# Designing a minibinder against an AsnC/Lrp ligand binding domain

An exposed strand edge and a helix surface ask for different chemistry. The strand offers backbone groups that need hydrogen-bond partners, while the helix offers a largely nonpolar surface that side chains must fit. The ligand binding domain of an AsnC/Lrp transcription regulator from Alphaproteobacteria presents the two side by side, with acidic residues nearby. All structures and outcomes here come from computational prediction, and no binding has been measured.

Target sequence: MTCLFVQIRCRPGTAYEVAAQIVMREIHSELYSTSGDFDLMMKLYVSNGEDIGMFINDNLLNIDGIERTYTIQTFKAF

Starting minibinder, 73 residues: GIRLFFRIRRRPDEGAPDDGSEVVEFEVSIEDEDTGLRRVYRRVVPASRPREEIAREFLRFLDSAAARFARAQ

Backbone model:
């Protein structure tokens, strides 16, 4: 499994509904609201070898209200 | 102003540690920056519930927490 963090920017006023849609997709392990240029931070795990760009496109970018995502792939922590 | 932050976390059910059950935990932190009043509200639902119900419960929980915070002021 590979751990990803995805920052999500939402149209104003849509962050709660976007969060509810993410819950319905059942793809996250954790979801946070955040301050700053992004509204949400999502932690999730994908199978090793998964096409991460395609996964995000297929599972996130079709949610109404999401304007932009930024994906951070992690390595094993030491 | 009022600051509201939330977290949604899928985790093992600590009340049933060995059966593989999971829960979805909602946490909302609300702070009035002018008065310093701050409250944290939590709710846990079984992850086995239909995901549509979990999503609705999250939105209902946000509304309930906001209402409870307003009454605490």
């Amino acid at each position: 499994m590979t751990c990803l963090f995805v920052q999500i920017r939402c149209r104003p006023g849509t962050a709660y509904e976007v969060a509810a849609q993410i819950v319905m997709r059942e793809i996250h392990s954790e979801l946070y609201s955040t301050s700053g240029d992004f509204d949400l931070m999502m932690k999730l795990y994908v199978s090793n070898g998964e096409d991460i760009g395609m996964f995000i496109n297929d599972n996130l970018l079709n949610i109404d209200g999401i304007e932009r995502t930024y994906t951070i792939q992690t390595f094993k922590a030491f | 102003g009022i600051r509201l932050f939330f977290r949604i976390r899928r985790r093992p059910d600590e009340g049933a540690p060995d059966d593989g059950s999971e829960v979805v935990e909602f946490e909302v932190s609300i702070e009035d920056e002018d008065t310093g009043l701050r409250r944290v509200y939590r709710r846990v639902v079984p992850a086995s519930r239909p995901r549509e119900e979990i999503a609705r419960e999250f939105l209902r929980f946000l509304d309930s927490a906001a209402a409870r915070f307003a009454r605490a002021q």

The binder's first strand pairs with the target, with F6, I8 and R10 making backbone hydrogen bonds to target S33, L31 and S29, respectively. The binder's first helix lies across target Y16, A19, A20, V23 and M24. Each variant applies one or two swaps to the parent, the best binder so far.

## Where the helices meet

R51G removes a binder arginine that rests against target M24 and forms a salt bridge with target E26. The variant is predicted to bind better and becomes the parent. Glycine only grazes target V23, M24 and E26, while binder I8 gains contact with target H28. Losing the bulky side chain may let the surfaces settle together, outweighing the lost charge pair.

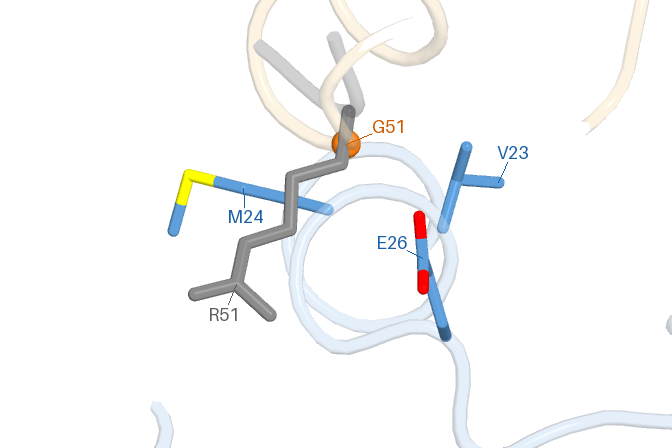
R51G beside target V23, M24 and E26, with the old side chain in gray, the new residue in orange and the target's residues in blue. These views use one predicted model apiece and draw its polar contacts as dashes; the text counts only contacts that most of the models share.

Further along the binder helix, F58I replaces a ring that covers target A19 and A20. This is expected to hurt badly. Isoleucine meets target V23 instead, and other contacts fall away, including that of binder I8 with target H28. The small alanines probably leave a flat patch that suits a broad ring better than a short, branched side chain.

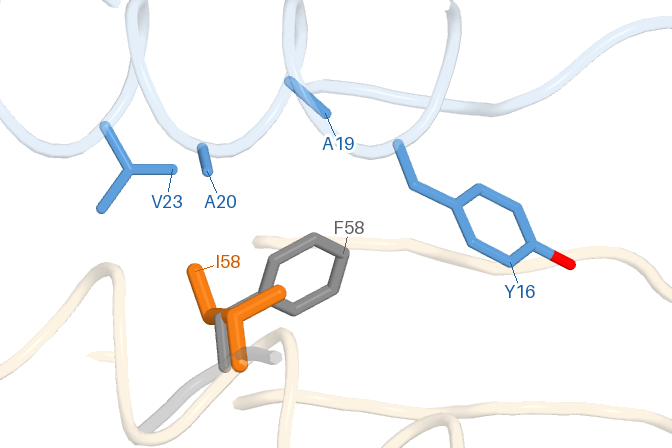
F58I with target Y16, A19, A20 and V23.

## The flanks of the interface

F5L changes a strand residue lying against target S33, T34 and S35, while E52D shortens a helix residue touching target M24. Together they give a poorer predicted binder. L5 only brushes target S33, and D52 still reaches target M24. Either swap could be responsible, and the contacts do not settle which.

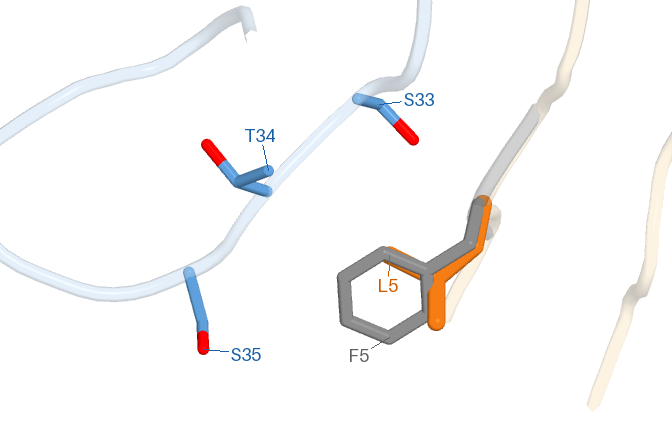
F5L with target S33, T34 and S35.

E52R reverses the charge of the binder glutamate beside target M24. Predicted binding hardly moves, so the parent stays. Arginine keeps the contact, suggesting that the methionine meets the hydrocarbon part of the side chain and cares little about its charge.

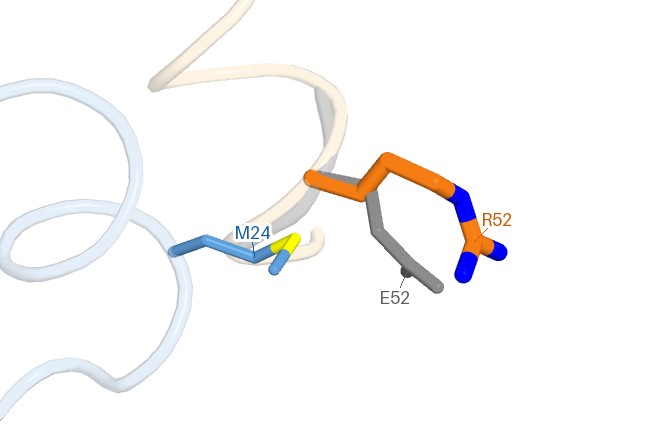
E52R beside target M24.

R9L replaces a strand arginine touching target E30, and I30L alters a residue in the binder's second strand that has no lasting target contact. The pair is level with the parent by the score. Leucine still lies against target E30, so that contact seems not to require a positive charge.

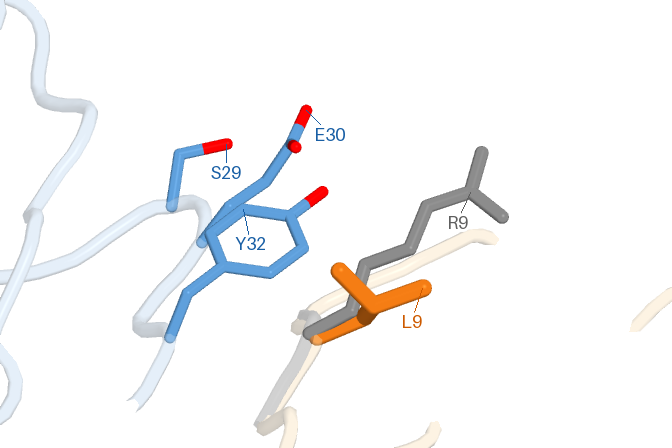
R9L with target S29, E30 and Y32.

A16S, in a binder loop, and R38A, in its third strand, change residues that do not consistently reach the target. They are expected neither to help nor to hurt. The new residues also stay off the interface, which likely explains the result.

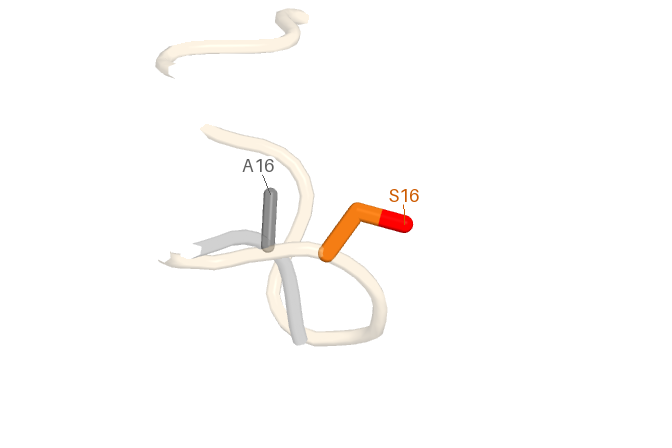
A16S, with no target residue near enough to draw.

Next, R9L is made alone, removing the arginine beside target E30. The variant is predicted to bind about as well as the parent. Leucine again preserves the contact, supporting the idea that the arginine's charge adds little here.

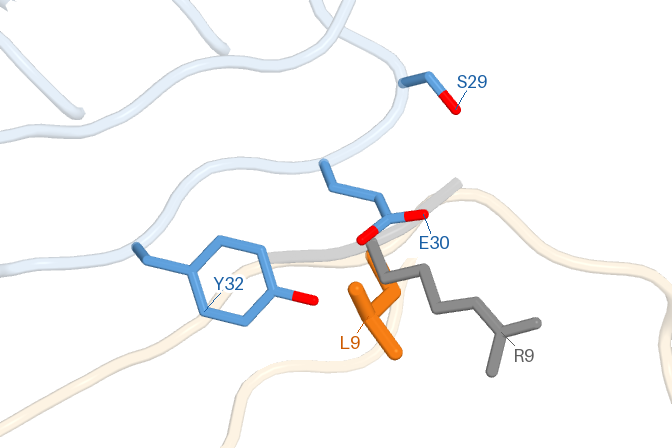
R9L alongside target S29, E30 and Y32.

## Around the target's Y16 and A19

P50R replaces a loop proline that grazes target E26, and F58Y adds a hydroxyl to the ring over target A19 and A20. The result is inferior by the score. Both new residues keep those contacts, but binder L59 loses target Y16. The hydroxyl may sit poorly on a nonpolar patch, or losing proline may loosen the approach to the helix.

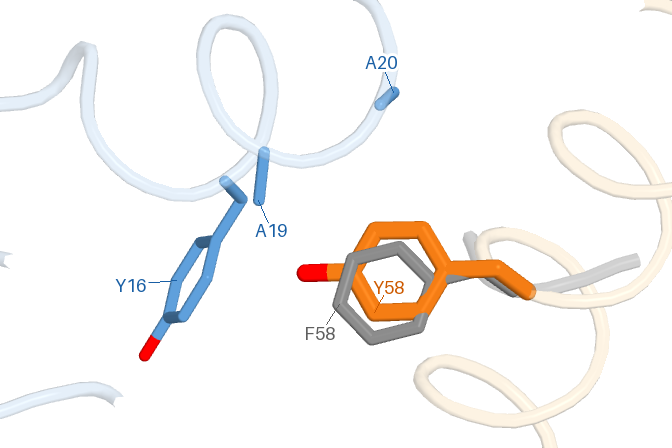
F58Y with target Y16, A19 and A20.

F6Y modifies a strand ring nestled among target Y16, A19, S33 and L40. With it, A55Y enlarges a helix alanine facing target A20, V23 and M24. This variant is predicted to bind far worse. The hydrogen bonds to target S33 survive, but binder Y6 and L4 lose target Y16, Y55 loses target V23, and F58 loses target A19. Added bulk at either position could be prying the surfaces apart.

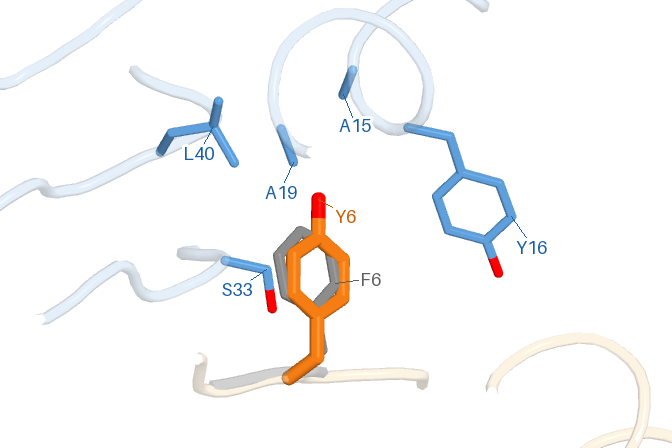
F6Y among target A15, Y16, A19, S33 and L40.

L4R puts a charge where leucine touches target Y16, while F6L shrinks the ring that reaches target Y16, A19, S33 and L40. The outcome is a comparable predicted binder, and the parent is retained. R4 only skims the target, L6 keeps target Y16 and the hydrogen bonds to target S33, and binder F5 and A55 shed contacts. The preserved strand pairing may contribute, but the contacts do not explain why these losses cost so little.

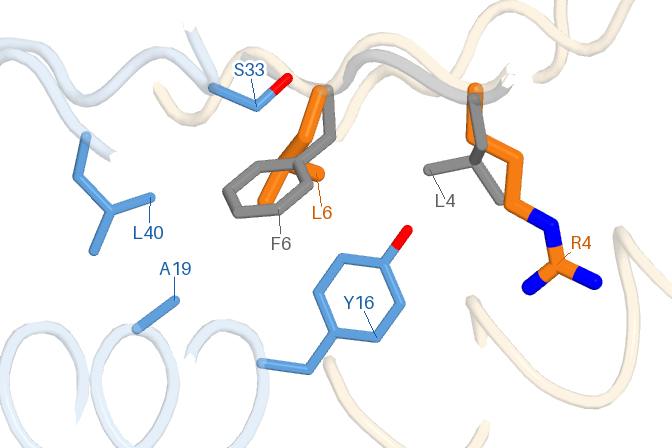
F6L and L4R with target Y16, A19, S33 and L40.

F6Q puts a polar amide into that same largely nonpolar site, and G51F adds a ring where glycine grazes target V23, M24 and E26. The pair is expected to hurt severely. No reliable bound arrangement emerges, so new contacts cannot be read. Burying the amide and crowding the start of the binder helix are both plausible causes.

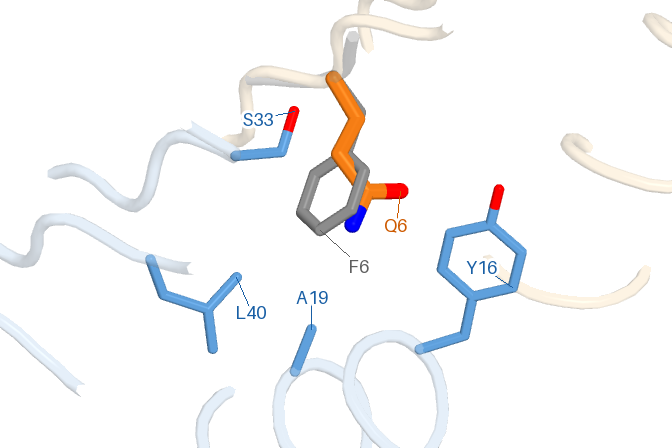
F6Q, with the variant overlaid on the parent's pose, beside target Y16, A19, S33 and L40.

## The paired strand and its surroundings

G15N gives a side chain to a binder loop glycine with no regular target contact. Predicted binding is essentially unchanged. Asparagine finds no partner either, and although binder A55 loses target V23, that contact appears dispensable.

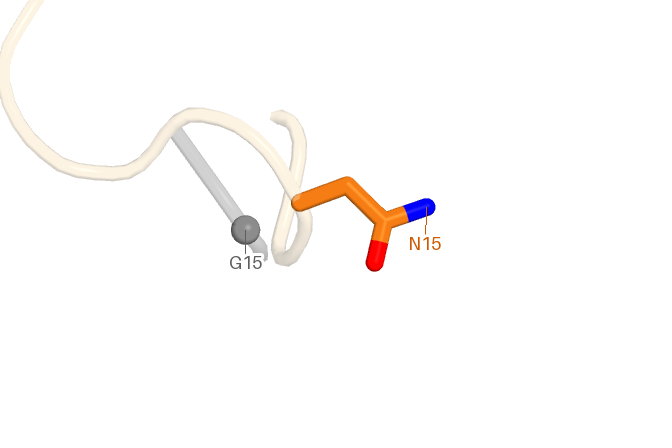
G15N, with no target residue within drawing range.

R7E reverses the charge of the strand arginine lying against target Y32. It is a poorer predicted binder, although glutamate still touches the tyrosine. A negative charge may be unwelcome near a target strand that already carries E30.

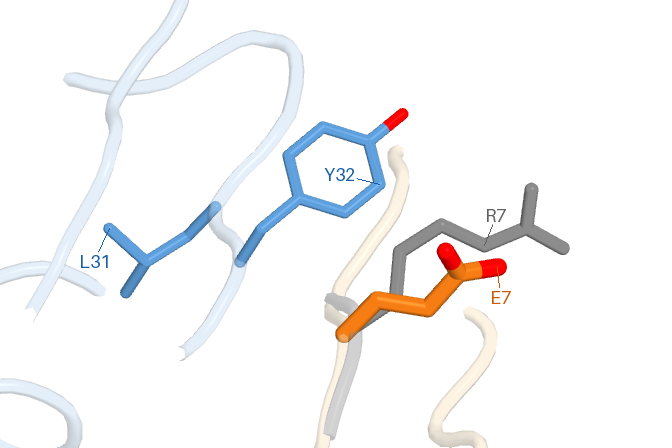
R7E with target L31 and Y32.

R7F offers target Y32 an aromatic neighbor in place of the same arginine. This swap is also expected to hurt, and again the contact persists. Charge repulsion cannot explain both results, so arginine's combination of reach, flexibility and a positive group able to lie against a ring may be what matters.

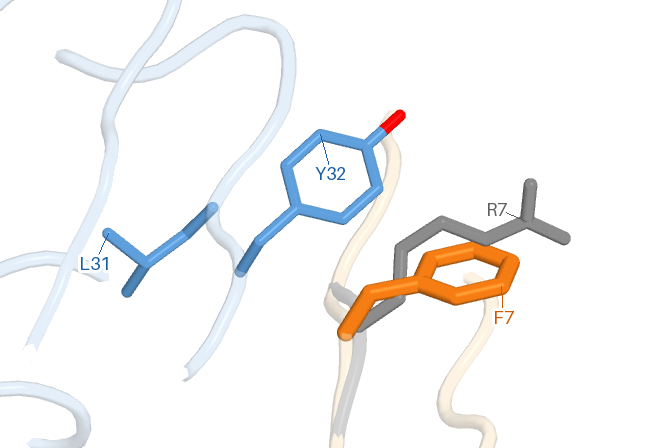
R7F with target L31 and Y32.

## Around the target's V23, M24 and E26

I8M changes a strand residue touching target V23, H28 and L31, and I54R changes a helix residue touching target V23. The variant is far inferior by the score. M8 keeps its backbone hydrogen bond to target L31 but no longer nestles against that residue. R54 adds a salt bridge to target E26 and a hydrogen bond to the backbone of target V23, while binder A55 loses target V23. The new polar bonds may fail to offset a poorer fit, though neither swap can be blamed alone.

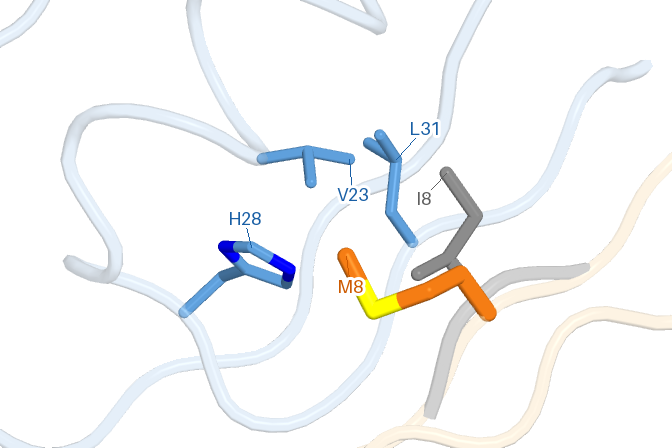
I8M with target V23, H28 and L31.

G15D adds an acid to the binder loop away from the interface, and E52R again replaces the glutamate touching target M24. No real change in binding is predicted. D15 finds no steady partner and R52 keeps target M24, consistent with both positions tolerating a change in charge.

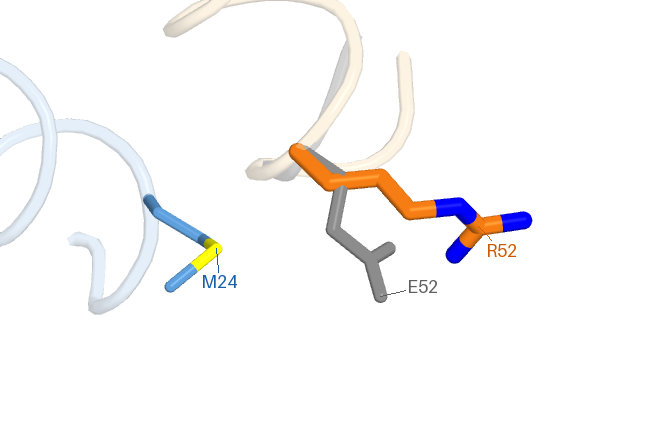
E52R next to target M24.

E31R reverses a charge in the binder's second strand, out of regular contact with the target, while I54K replaces the isoleucine against target V23. This variant is a better predicted binder, and both swaps join R51G in the parent. K54 trades target V23 for a salt bridge with target E26, and R31 remains off the interface. Binder F5 loses target S33, and A55 loses target V23. The salt bridge is a plausible source of the gain, but E31R could also contribute, perhaps through overall charge.

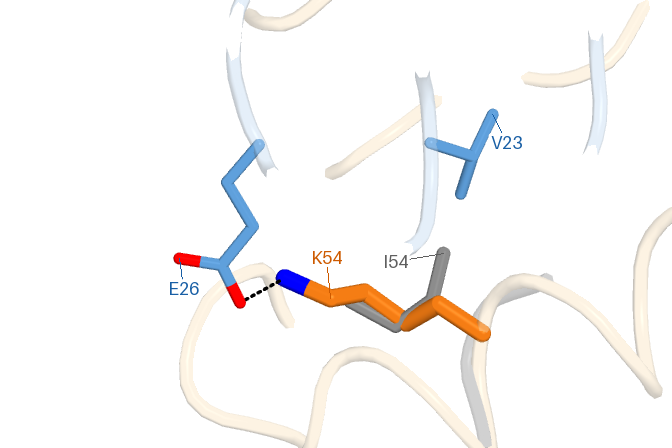
I54K with target V23 and E26.

## Outer positions on the strand and helix

F5D replaces the ring now lying on target T34 and S35, and R9L replaces the arginine by target E30. The variant ties with the new parent by the score and is not carried forward. D5 merely brushes target S33, while L9 maintains its contact with target E30. In this setting, the ring at binder position 5 seems unnecessary.

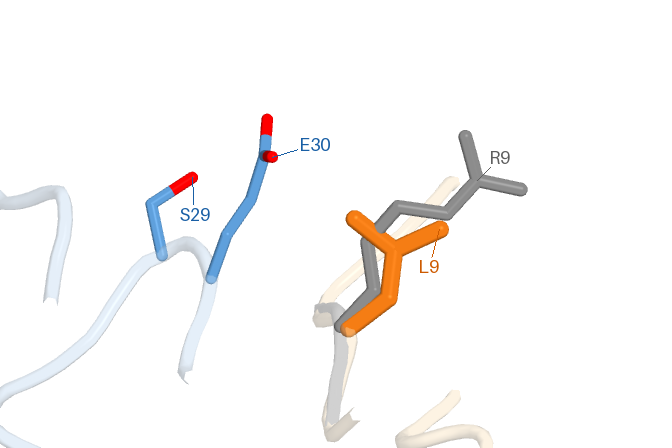
R9L with target S29 and E30.

E57M removes a charge from a binder helix position with no persistent target contact. It is expected to make little difference, and the parent stands. Methionine does not engage the target either, which is the likely reason.

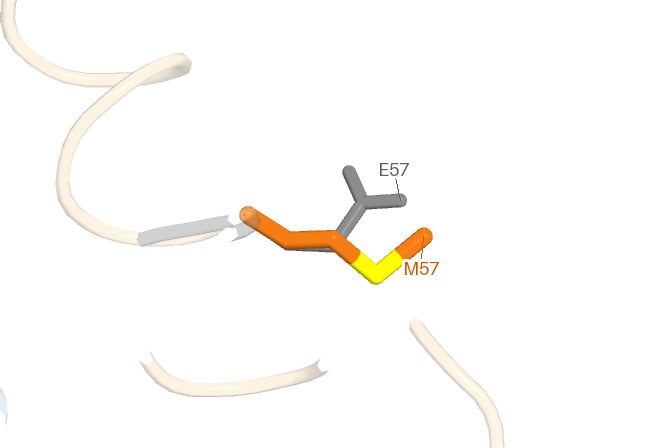
E57M, with no target residue close enough to show.

## What this target wants

The best design carries E31R, R51G and I54K. It is predicted to bind far better than the starting design, and its interface is modelled with confidence.

Final sequence: GIRLFFRIRRRPDEGAPDDGSEVVEFEVSIRDEDTGLRRVYRRVVPASRPGEEKAREFLRFLDSAAARFARAQ

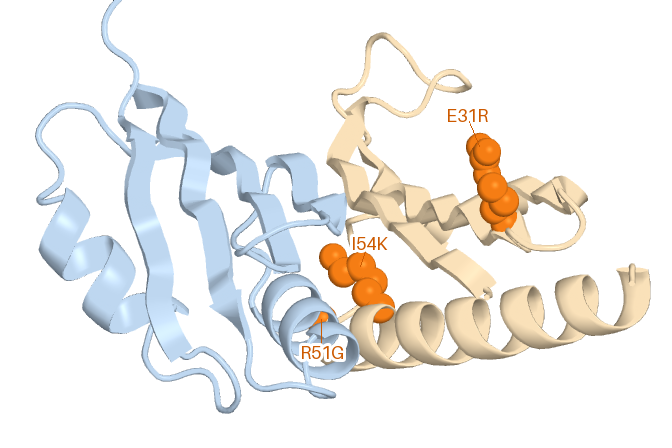
The final complex, with the target in pale blue, the binder in pale orange and the side chains that differ from the start as orange spheres.

The predictions favor a binder that pairs with the target's strand through the backbone at positions 6, 8 and 10, then covers the neighboring helix with well-fitted nonpolar side chains. Single swaps give the clearest support to phenylalanine at binder position 58 over target A19 and A20, arginine at 7 against target Y32, and glycine over arginine at 51.

Paired swaps suggest, less firmly, a nonpolar residue at binder position 6 (phenylalanine or leucine), isoleucine at 8, a small residue at 55, and lysine at 54 to meet target E26. Binder leucines 4, 59 and 62 surround target Y16, while positions 9 and 52 and the tested sites away from the interface leave room for variation.

The predictions argue against giving up the ring at binder position 58 or the arginine at 7, and for caution with polar groups or extra bulk in the closely fitted center. A salt bridge alone is a poor guide here: predicted binding can improve when one is lost, and can fall sharply in a variant that gains one.